# Mutating a nanobody against an NTF2 family protein

The target is a nuclear transport factor 2 (NTF2) family protein from Rhizobiaceae, or possibly one domain of it.

Target sequence: MSPITDGIRAAISARHYLMKEAFASGDPDLIANHYYTKDAWVFGDQDQTWKGSDAIRELYAGVVGTYTWTSKSERIVPMGDGAIEYVIGAIHPVDDAEPTSYKIVFGWVKQGDEWLCNTQMFGFGTHF

Starting nanobody: EVQLVESGGGLVQAGGSLRLSCVASGILLRNKTMAWYRQPPGNERDWVATIFRSETDYADSVKGRFTVSRDNAKNTLYLQMNSLEPEDTATYYCWDLRNRIWGQGTLVTVSS

Predicted structure:
């Protein structure tokens, strides 16, 4: 298994910083257009599914500007022109209420010089 | 028009220090994700550092030697480079993640 390079880590990390920026600015279009591929699928608990940019925009419209985002990358596994990433993410209410934490698996694909999320699954949890 | 202009490059001996600046116009850097990249002669562009608000991250090869910072009042991004090595020789670029804008670059040459 090839070691992860600074380039792959930076490309994926740039997306997580873009998520933080979108939450801070209240901008769900930043996420829908620049975090995910146009044909991306996001899966939650039970039968929750968001397919494509419009559904994903709607998913995030409910949280951007109201919460802040933190994430910790636990593992990145390079796979050809893509990668699988394991993340503990959290949304933090602005009123100091307890954050909601997620275990997230991201499927990253390379499109040109950028890496975008094509597939994501999340469930509640604070550790893998 | 959005522009990013790097400066502060030059010739420096190994073990020395330089501070690079990136002045932005046409956008405000506050609350933006900004990064430094470098392109060694004849090679691809490599990531160096990223900053968003107070959060920073660094390539393993520069961690502990380089520090990225921002002065929002001057709309300027900085890269403080210490303990420079010949392998740090490159053209250094600042990068605006959201707008996908590069600066023109500033050359740093580290001699033995």
């Amino acid at each position: 298994m090839s070691p992860i390079t600074d380039g792959i880590r930076a490309a994926i990390s740039a997306r997580h910083y873009l998520m933080k920026e979108a939450f801070a600015s209240g901008d769900p279009d930043l996420i829908a257009n620049h975090y995910y591929t146009k044909d991306a699928w996001v899966f939650g608990d039970q039968d929750q599914t968001w397919k494509g940019s419009d559904a994903i925009r709607e998913l995030y419209a409910g949280v951007v500007g109201t919460y802040t985002w933190t994430s910790k990358s636990e593992r990145i596994v390079p796979m050809g022109d893509g990668a699988i990433e394991y993340v503990i993410g959290a949304i933090h209410p602005v009123d100091d209420a307890e954050p909601t934490s997620y275990k997230i698996v991201f499927g990253w694909v390379k499109q040109g010089d950028e890496w975008l999320c094509n597939t994501q699954m999340f469930g509640f949890g604070t550790h893998f | 028009e959005v522009q990013l202009v790097e400066s502060g490059g030059g010739l420096v001996q190994a073990g020395g220090s330089l501070r690079l600046s990136c002045v932005a116009s046409g956008i405000l850097l506050r609350n933006k994700t900004m990064a430094w990249y470098r392109q060694p002669p004849g090679n691809e562009r490599d990531w160096v550092a990223t900053i968003f608000r107070s959060e920073t991250d660094y390539a393993d090869s520069v961690k502990g030697r380089f520090t990225v910072s921002r002065d929002n009042a001057k709309n300027t991004l900085y890269l403080q480079m210490n303990s420079l090595e010949p392998e740090d020789t490159a053209t250094y670029y600042c990068w605006d993640l959201r707008n996908r804008i590069w600066g023109q670059g500033t050359l740093v040459t580290v001699s033995s």

The site is mostly helical, running from target D6 and R9 past A14, Y17 and L18 to K20 and E21, with D27 in a loop and E114 on a strand. Numbering is sequential along each chain, and residues belong to the nanobody unless marked as the target's.

Every structure and binding effect described here is computed, not measured. Each trial is compared with the parent, the best design so far.

## Trial 1: T to V at position 56

This mutation is predicted to be deleterious. T56, in CDR2, only grazes target Y17, yet replacing its hydroxyl with a methyl leaves no reliable binding pose. The contacts do not explain why.

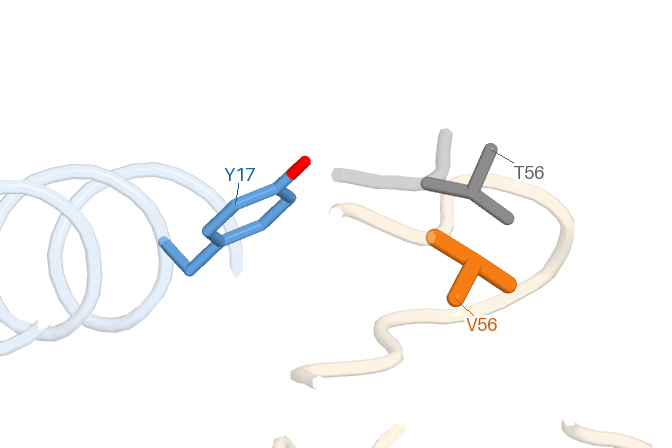
T to V at position 56 near target Y17, with the old side chain gray, the new one orange and the target blue. The close-ups each come from a single predicted structure, whose polar contacts are dashed; only those that persist from model to model count as bonds in the text.

## Trial 2: T to S at position 33, T to I at 50, L to F at 97, R to N at 98

Together these are predicted to be deleterious. In the parent, both threonines lie against target Y17, L97 covers target A14 and L18, and R98 forms salt bridges with target E21 and D27. The variant cannot be placed confidently, and no one mutation can be blamed.

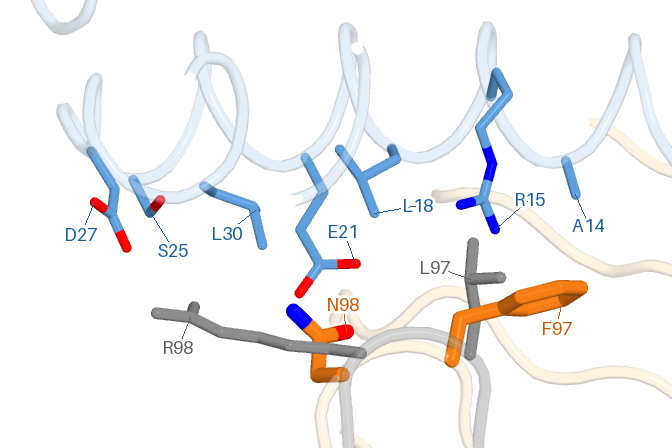
L to F at 97 and R to N at 98, overlaid on the parent's pose near target A14, L18, E21 and D27.

## Trial 3: R to K at position 100

The predicted effect is neutral, so the parent stays. R100, in CDR3, hydrogen-bonds to target H34 and pairs with target E114, but sits near the like charge of target R15. Lysine keeps only the salt bridge, so lost contacts and relieved repulsion may cancel.

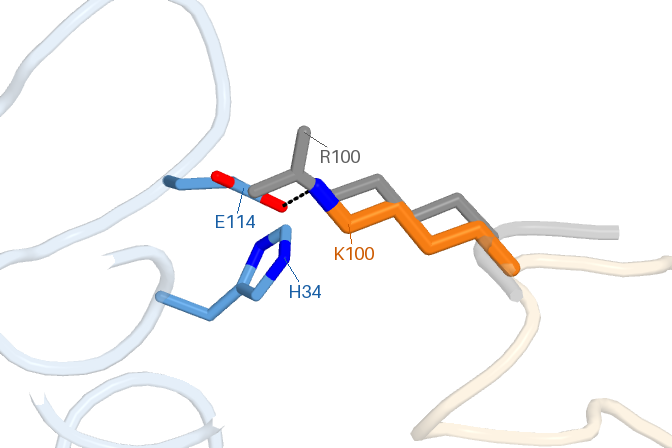
R to K at 100, beside target H34 and E114.

## Trial 4: L to W at position 97

Tryptophan here is predicted to be deleterious. Leucine rests on the hydrophobic patch of target A14 and L18, whereas the variant finds no convincing pose. The indole is plausibly too large for that space.

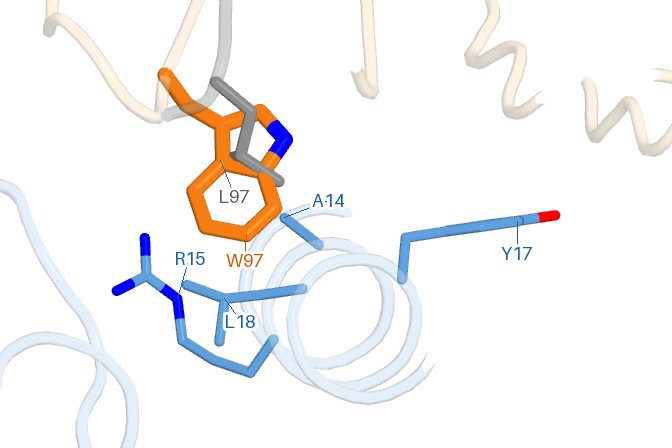
L to W at 97, with target A14, R15, Y17 and L18.

## Trial 5: T to L at position 33, D to P at 57, Y to F at 58, L to F at 97

This set is predicted to be deleterious. It removes the T33 hydroxyl beside target E21 and the D57 salt bridge to target R9. Proline might also distort the adjacent backbone, where Y58 bonds to that arginine, but the new contacts are unresolved.

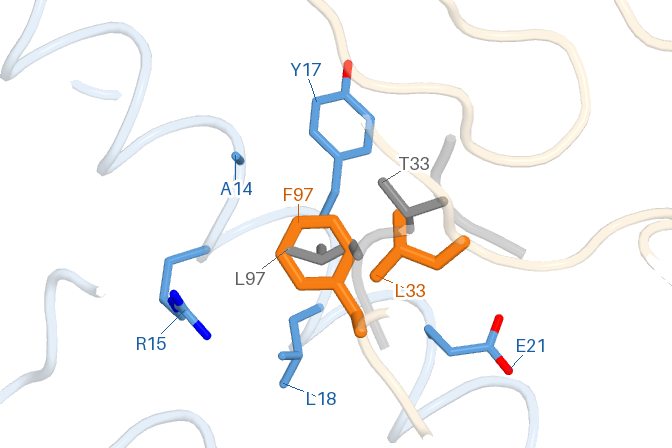
T to L at 33 and L to F at 97, with target A14, Y17, L18 and E21.

## Trial 6: N to S at position 31, A to Y at 59, R to K at 98

The three are predicted to be deleterious. N31 hardly reaches the target, but A59 sits against target D6, and R98 against target E21 and L30. Added bulk at 59 or a lost guanidinium at 98 could matter; there is no dependable pose to check.

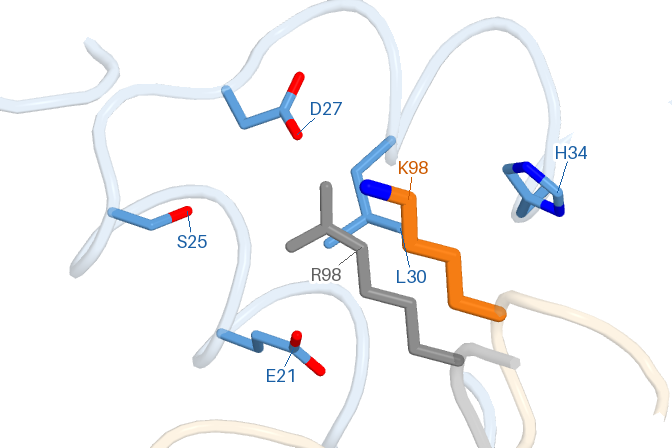
R to K at 98, among target E21, D27 and L30.

## Trial 7: N to H at position 31

Histidine is predicted to be neutral and is not kept. Old and new side chains both merely brush target E21, consistent with a peripheral CDR1 position.

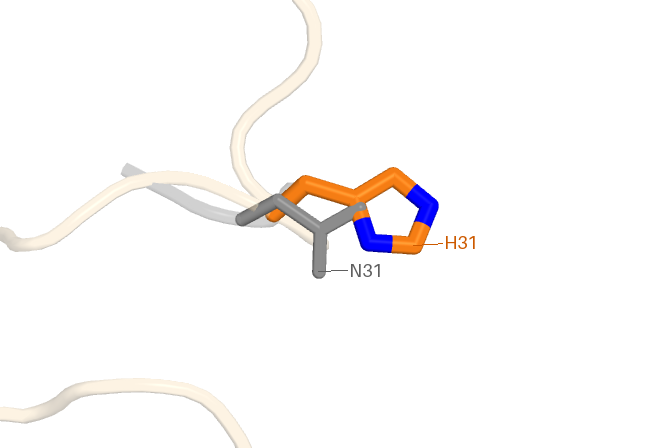
N to H at 31, with no target residue close enough to draw.

## Trial 8: T to H at position 33, D to Q at 57, R to F at 98

A deleterious effect is predicted. The charges that paired with target R9, E21 and D27 disappear, and a ring replaces the compact T33 beside target Y17. Either change could account for the poorly defined complex.

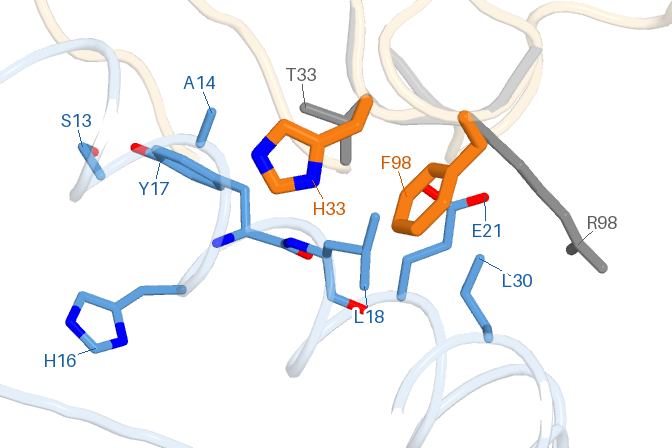
R to F at 98 and T to H at 33, overlaid on the parent's pose near target Y17, E21 and L30.

## Trial 9: T to L at position 50, R to F at 53, E to L at 55

These mutations are predicted to be deleterious. R53 only skims target A24, but T50 contacts target Y17, and E55 makes a salt bridge to target K20 that leucine cannot. The added hydrophobic surface yields no credible pose.

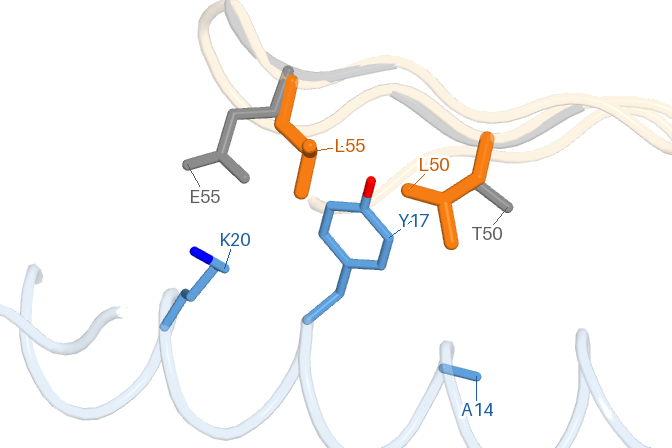
E to L at 55 and T to L at 50, overlaid on the parent's pose near target A14, Y17 and K20.

## Trial 10: A to D at position 59

Aspartate is predicted to be deleterious. A59 touches target D6, which already has the nanobody's D60 close by. A third carboxylate probably adds repulsion, though the variant's placement is uncertain.

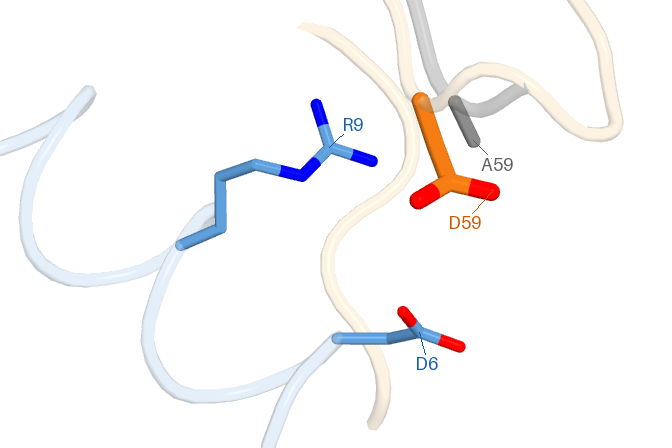
A to D at 59, beside target D6 and R9.

## Trial 11: T to I at position 50, F to N at 52, A to I at 59, R to Y at 100

The combination is predicted to be deleterious. It gives up the F52 ring, which spans target Y17, K20 and E21, and the charge facing target E114. No clear pose emerges, and the individual costs cannot be separated.

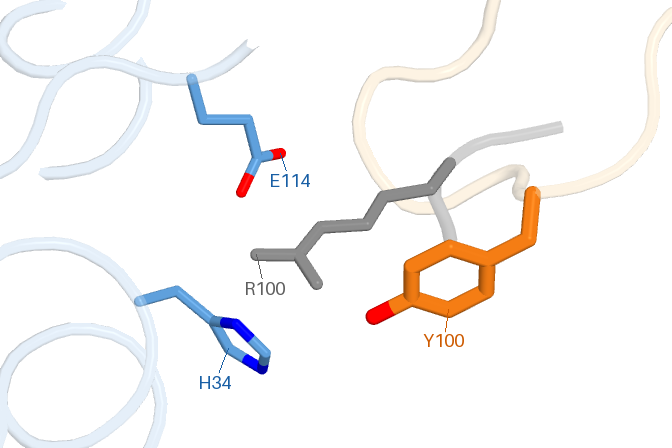
R to Y at 100, overlaid on the parent's pose near target H34 and E114.

## Trial 12: R to N at position 53, E to D at 55, Y to H at 58, R to Y at 98

These four are predicted to be deleterious, so the starting design remains the parent. Tyrosine cannot reproduce the R98 salt bridges to target E21 and D27. That is one possible cause, but the variant's geometry is unsettled.

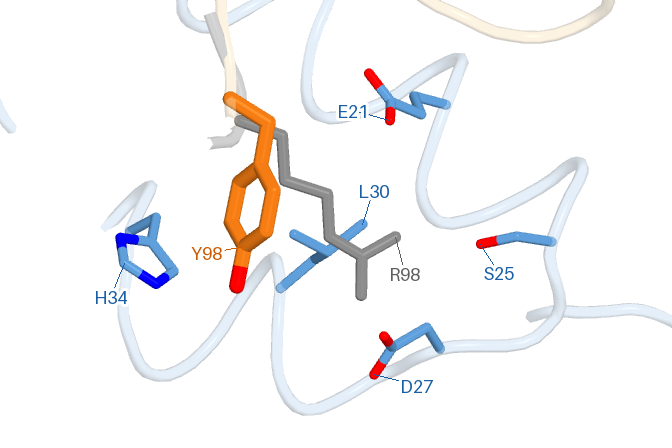
R to Y at 98, with target E21, D27 and L30.

## Trial 13: L to T at position 28, E to D at 55, D to L at 57, R to K at 100

This set is predicted to be strongly beneficial and becomes the parent. The shorter D55 keeps the salt bridge to target K20 and adds packing and a hydrogen bond to target Y17. Position 57 trades its salt bridge with target R9 for leucine packing on that same tyrosine. Elsewhere, W47 gains contact with target D6, and R98 loses its bridge to target D27.

Position 28 has no steady contact before or after, and K100, still paired with target E114, is predicted to be neutral alone. Closer enclosure of target Y17 is therefore the likeliest explanation, although neither CDR2 mutation is isolated.

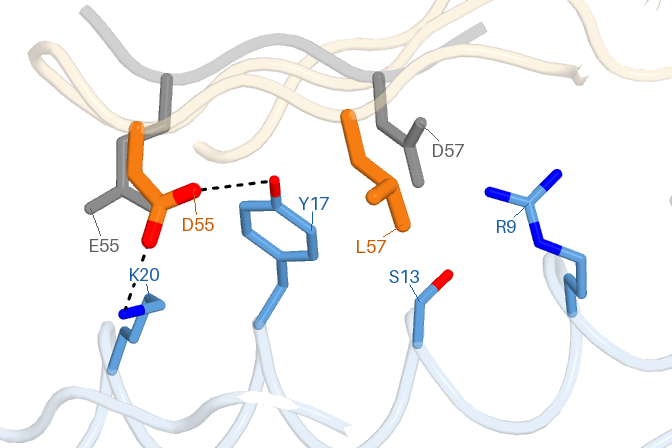
E to D at 55 and D to L at 57, with target R9, S13, Y17 and K20.

## Trial 14: F to Y at position 52, L to M at 57, Y to A at 58

The predicted effect is strongly deleterious. F52 and L57 both press on target Y17, while Y58 holds target R9 through its backbone. The variant has no trustworthy pose, perhaps because the fit around the target tyrosine is exacting, or because alanine supports CDR2 poorly.

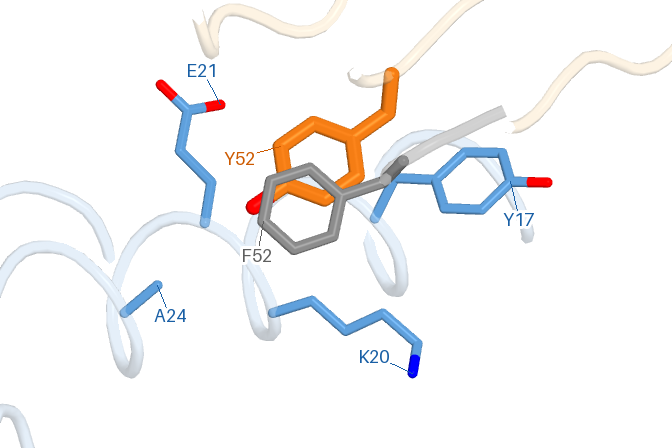
F to Y at 52, with target Y17, K20, E21 and A24.

## Trial 15: T to S at position 50, L to H at 57, A to T at 59

Jointly these are predicted to be strongly deleterious. They alter two contacts with target Y17 and one with target D6, leaving the binding mode undefined. Polar histidine may replace leucine poorly, but this trial cannot apportion the loss.

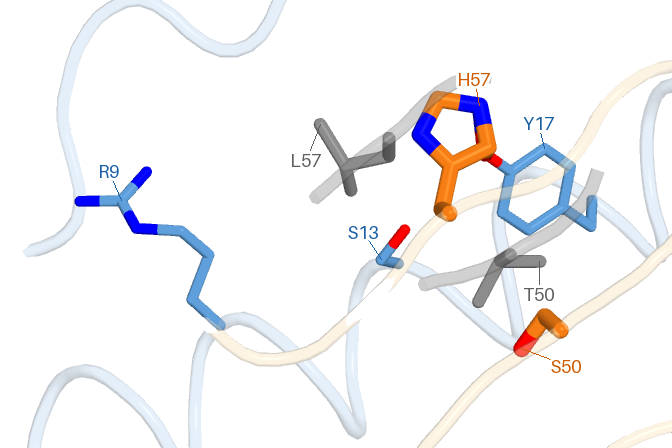
L to H at 57 and T to S at 50, with target R9, S13 and Y17.

## Trial 16: K to T at position 32, D to H at 55, L to R at 57, L to S at 97

These mutations are predicted to be strongly deleterious. They remove the acid facing target K20 and the leucines against target Y17 and A14. R57 might also repel target R9, though the variant cannot be positioned reliably.

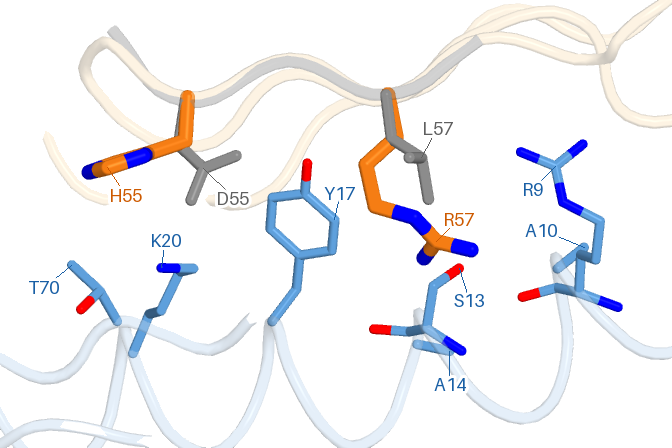
D to H at 55 and L to R at 57, overlaid on the parent's pose near target R9, Y17 and K20.

## Trial 17: T to A at position 33

Alanine is predicted to be strongly beneficial and is carried forward. It loses threonine's side-chain hydrogen bond to target E21 but keeps the backbone one, along with the packing on target Y17. Meanwhile K32 gains a salt bridge to target E21, F52 reaches target A24, and T56 makes a backbone hydrogen bond to target Y17. The smaller side chain seems to let its neighbours settle closer.

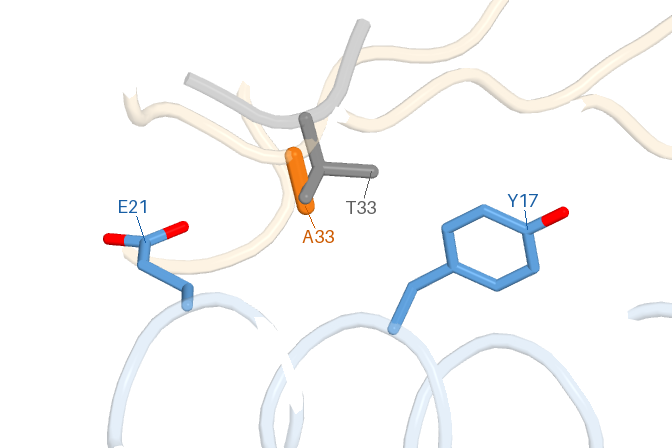
T to A at 33, beside target Y17 and E21.

## Trial 18: T to S at position 50, I to T at 51, Y to I at 58

The trio is predicted to be beneficial and gives the next parent. S50 stays against target Y17 and adds a hydrogen bond to target S13. Position 51 remains marginal, and I58 preserves the backbone bond to target R9. Framework S61 gains hydrogen bonds to target D6, while T56 loses its bond to target Y17. The new polar contacts may explain the gain, but the credit belongs to the set.

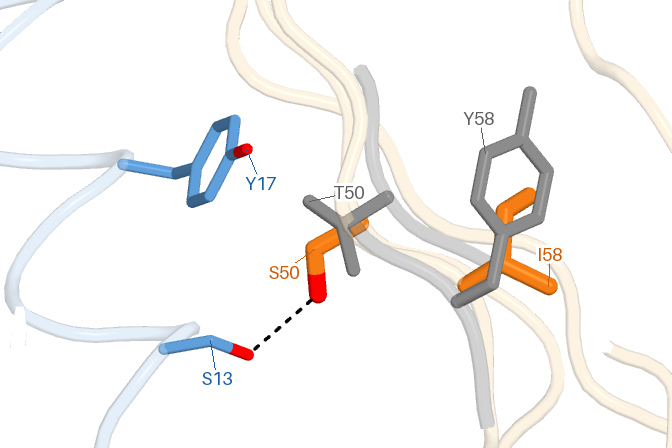
T to S at 50 and Y to I at 58, with target S13 and Y17.

## Trial 19: K to R at position 32, T to W at 51, F to S at 52, R to Q at 53

A strongly deleterious effect is predicted. T51 and R53 scarcely meet the target, but K32 pairs with target E21, and F52 covers target Y17, K20, E21 and A24. Losing that ring is a plausible cause, although no firm pose is available and the other mutations may contribute.

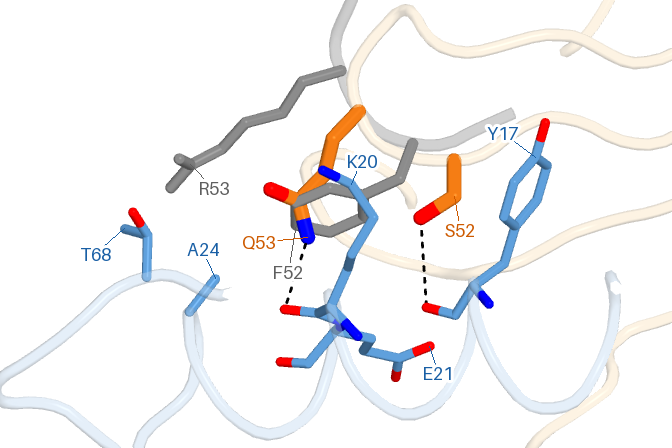
F to S at 52 and R to Q at 53, with target Y17, K20, E21, A24 and T68.

## The final design and what the target wants

The best design comes from trial 18 and is predicted to bind far better than the start. It carries T28, A33, S50, T51, D55, L57, I58 and K100.

Final nanobody: EVQLVESGGGLVQAGGSLRLSCVASGITLRNKAMAWYRQPPGNERDWVASTFRSDTLIADSVKGRFTVSRDNAKNTLYLQMNSLEPEDTATYYCWDLRNKIWGQGTLVTVSS

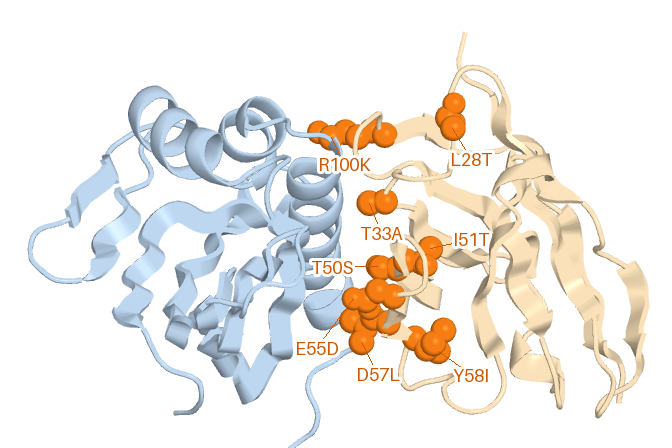
The final complex, with the target pale blue, the nanobody pale orange and the mutated side chains as orange spheres.

The predictions favor a binder that surrounds target Y17: small residues at 33 and 50, phenylalanine at 52, leucine at 57, and a short acid at 55 that also pairs with target K20. Beside this core, L97 covers target A14 and L18, while the basic K32, R98 and K100 meet target E21, D27 and E114 respectively. W47 and residues 58 to 61 hold the end at target D6 and R9, partly through backbone bonds, so position 58 need not be aromatic.

Single mutations of the starting design argue against tryptophan at 97, aspartate at 59 and valine at 56. Combined mutations suggest, less firmly, leaving F52, L57 and R98 in place. Overall, the predictions favor a close fit around target Y17, even at the price of an existing salt bridge or hydrogen bond.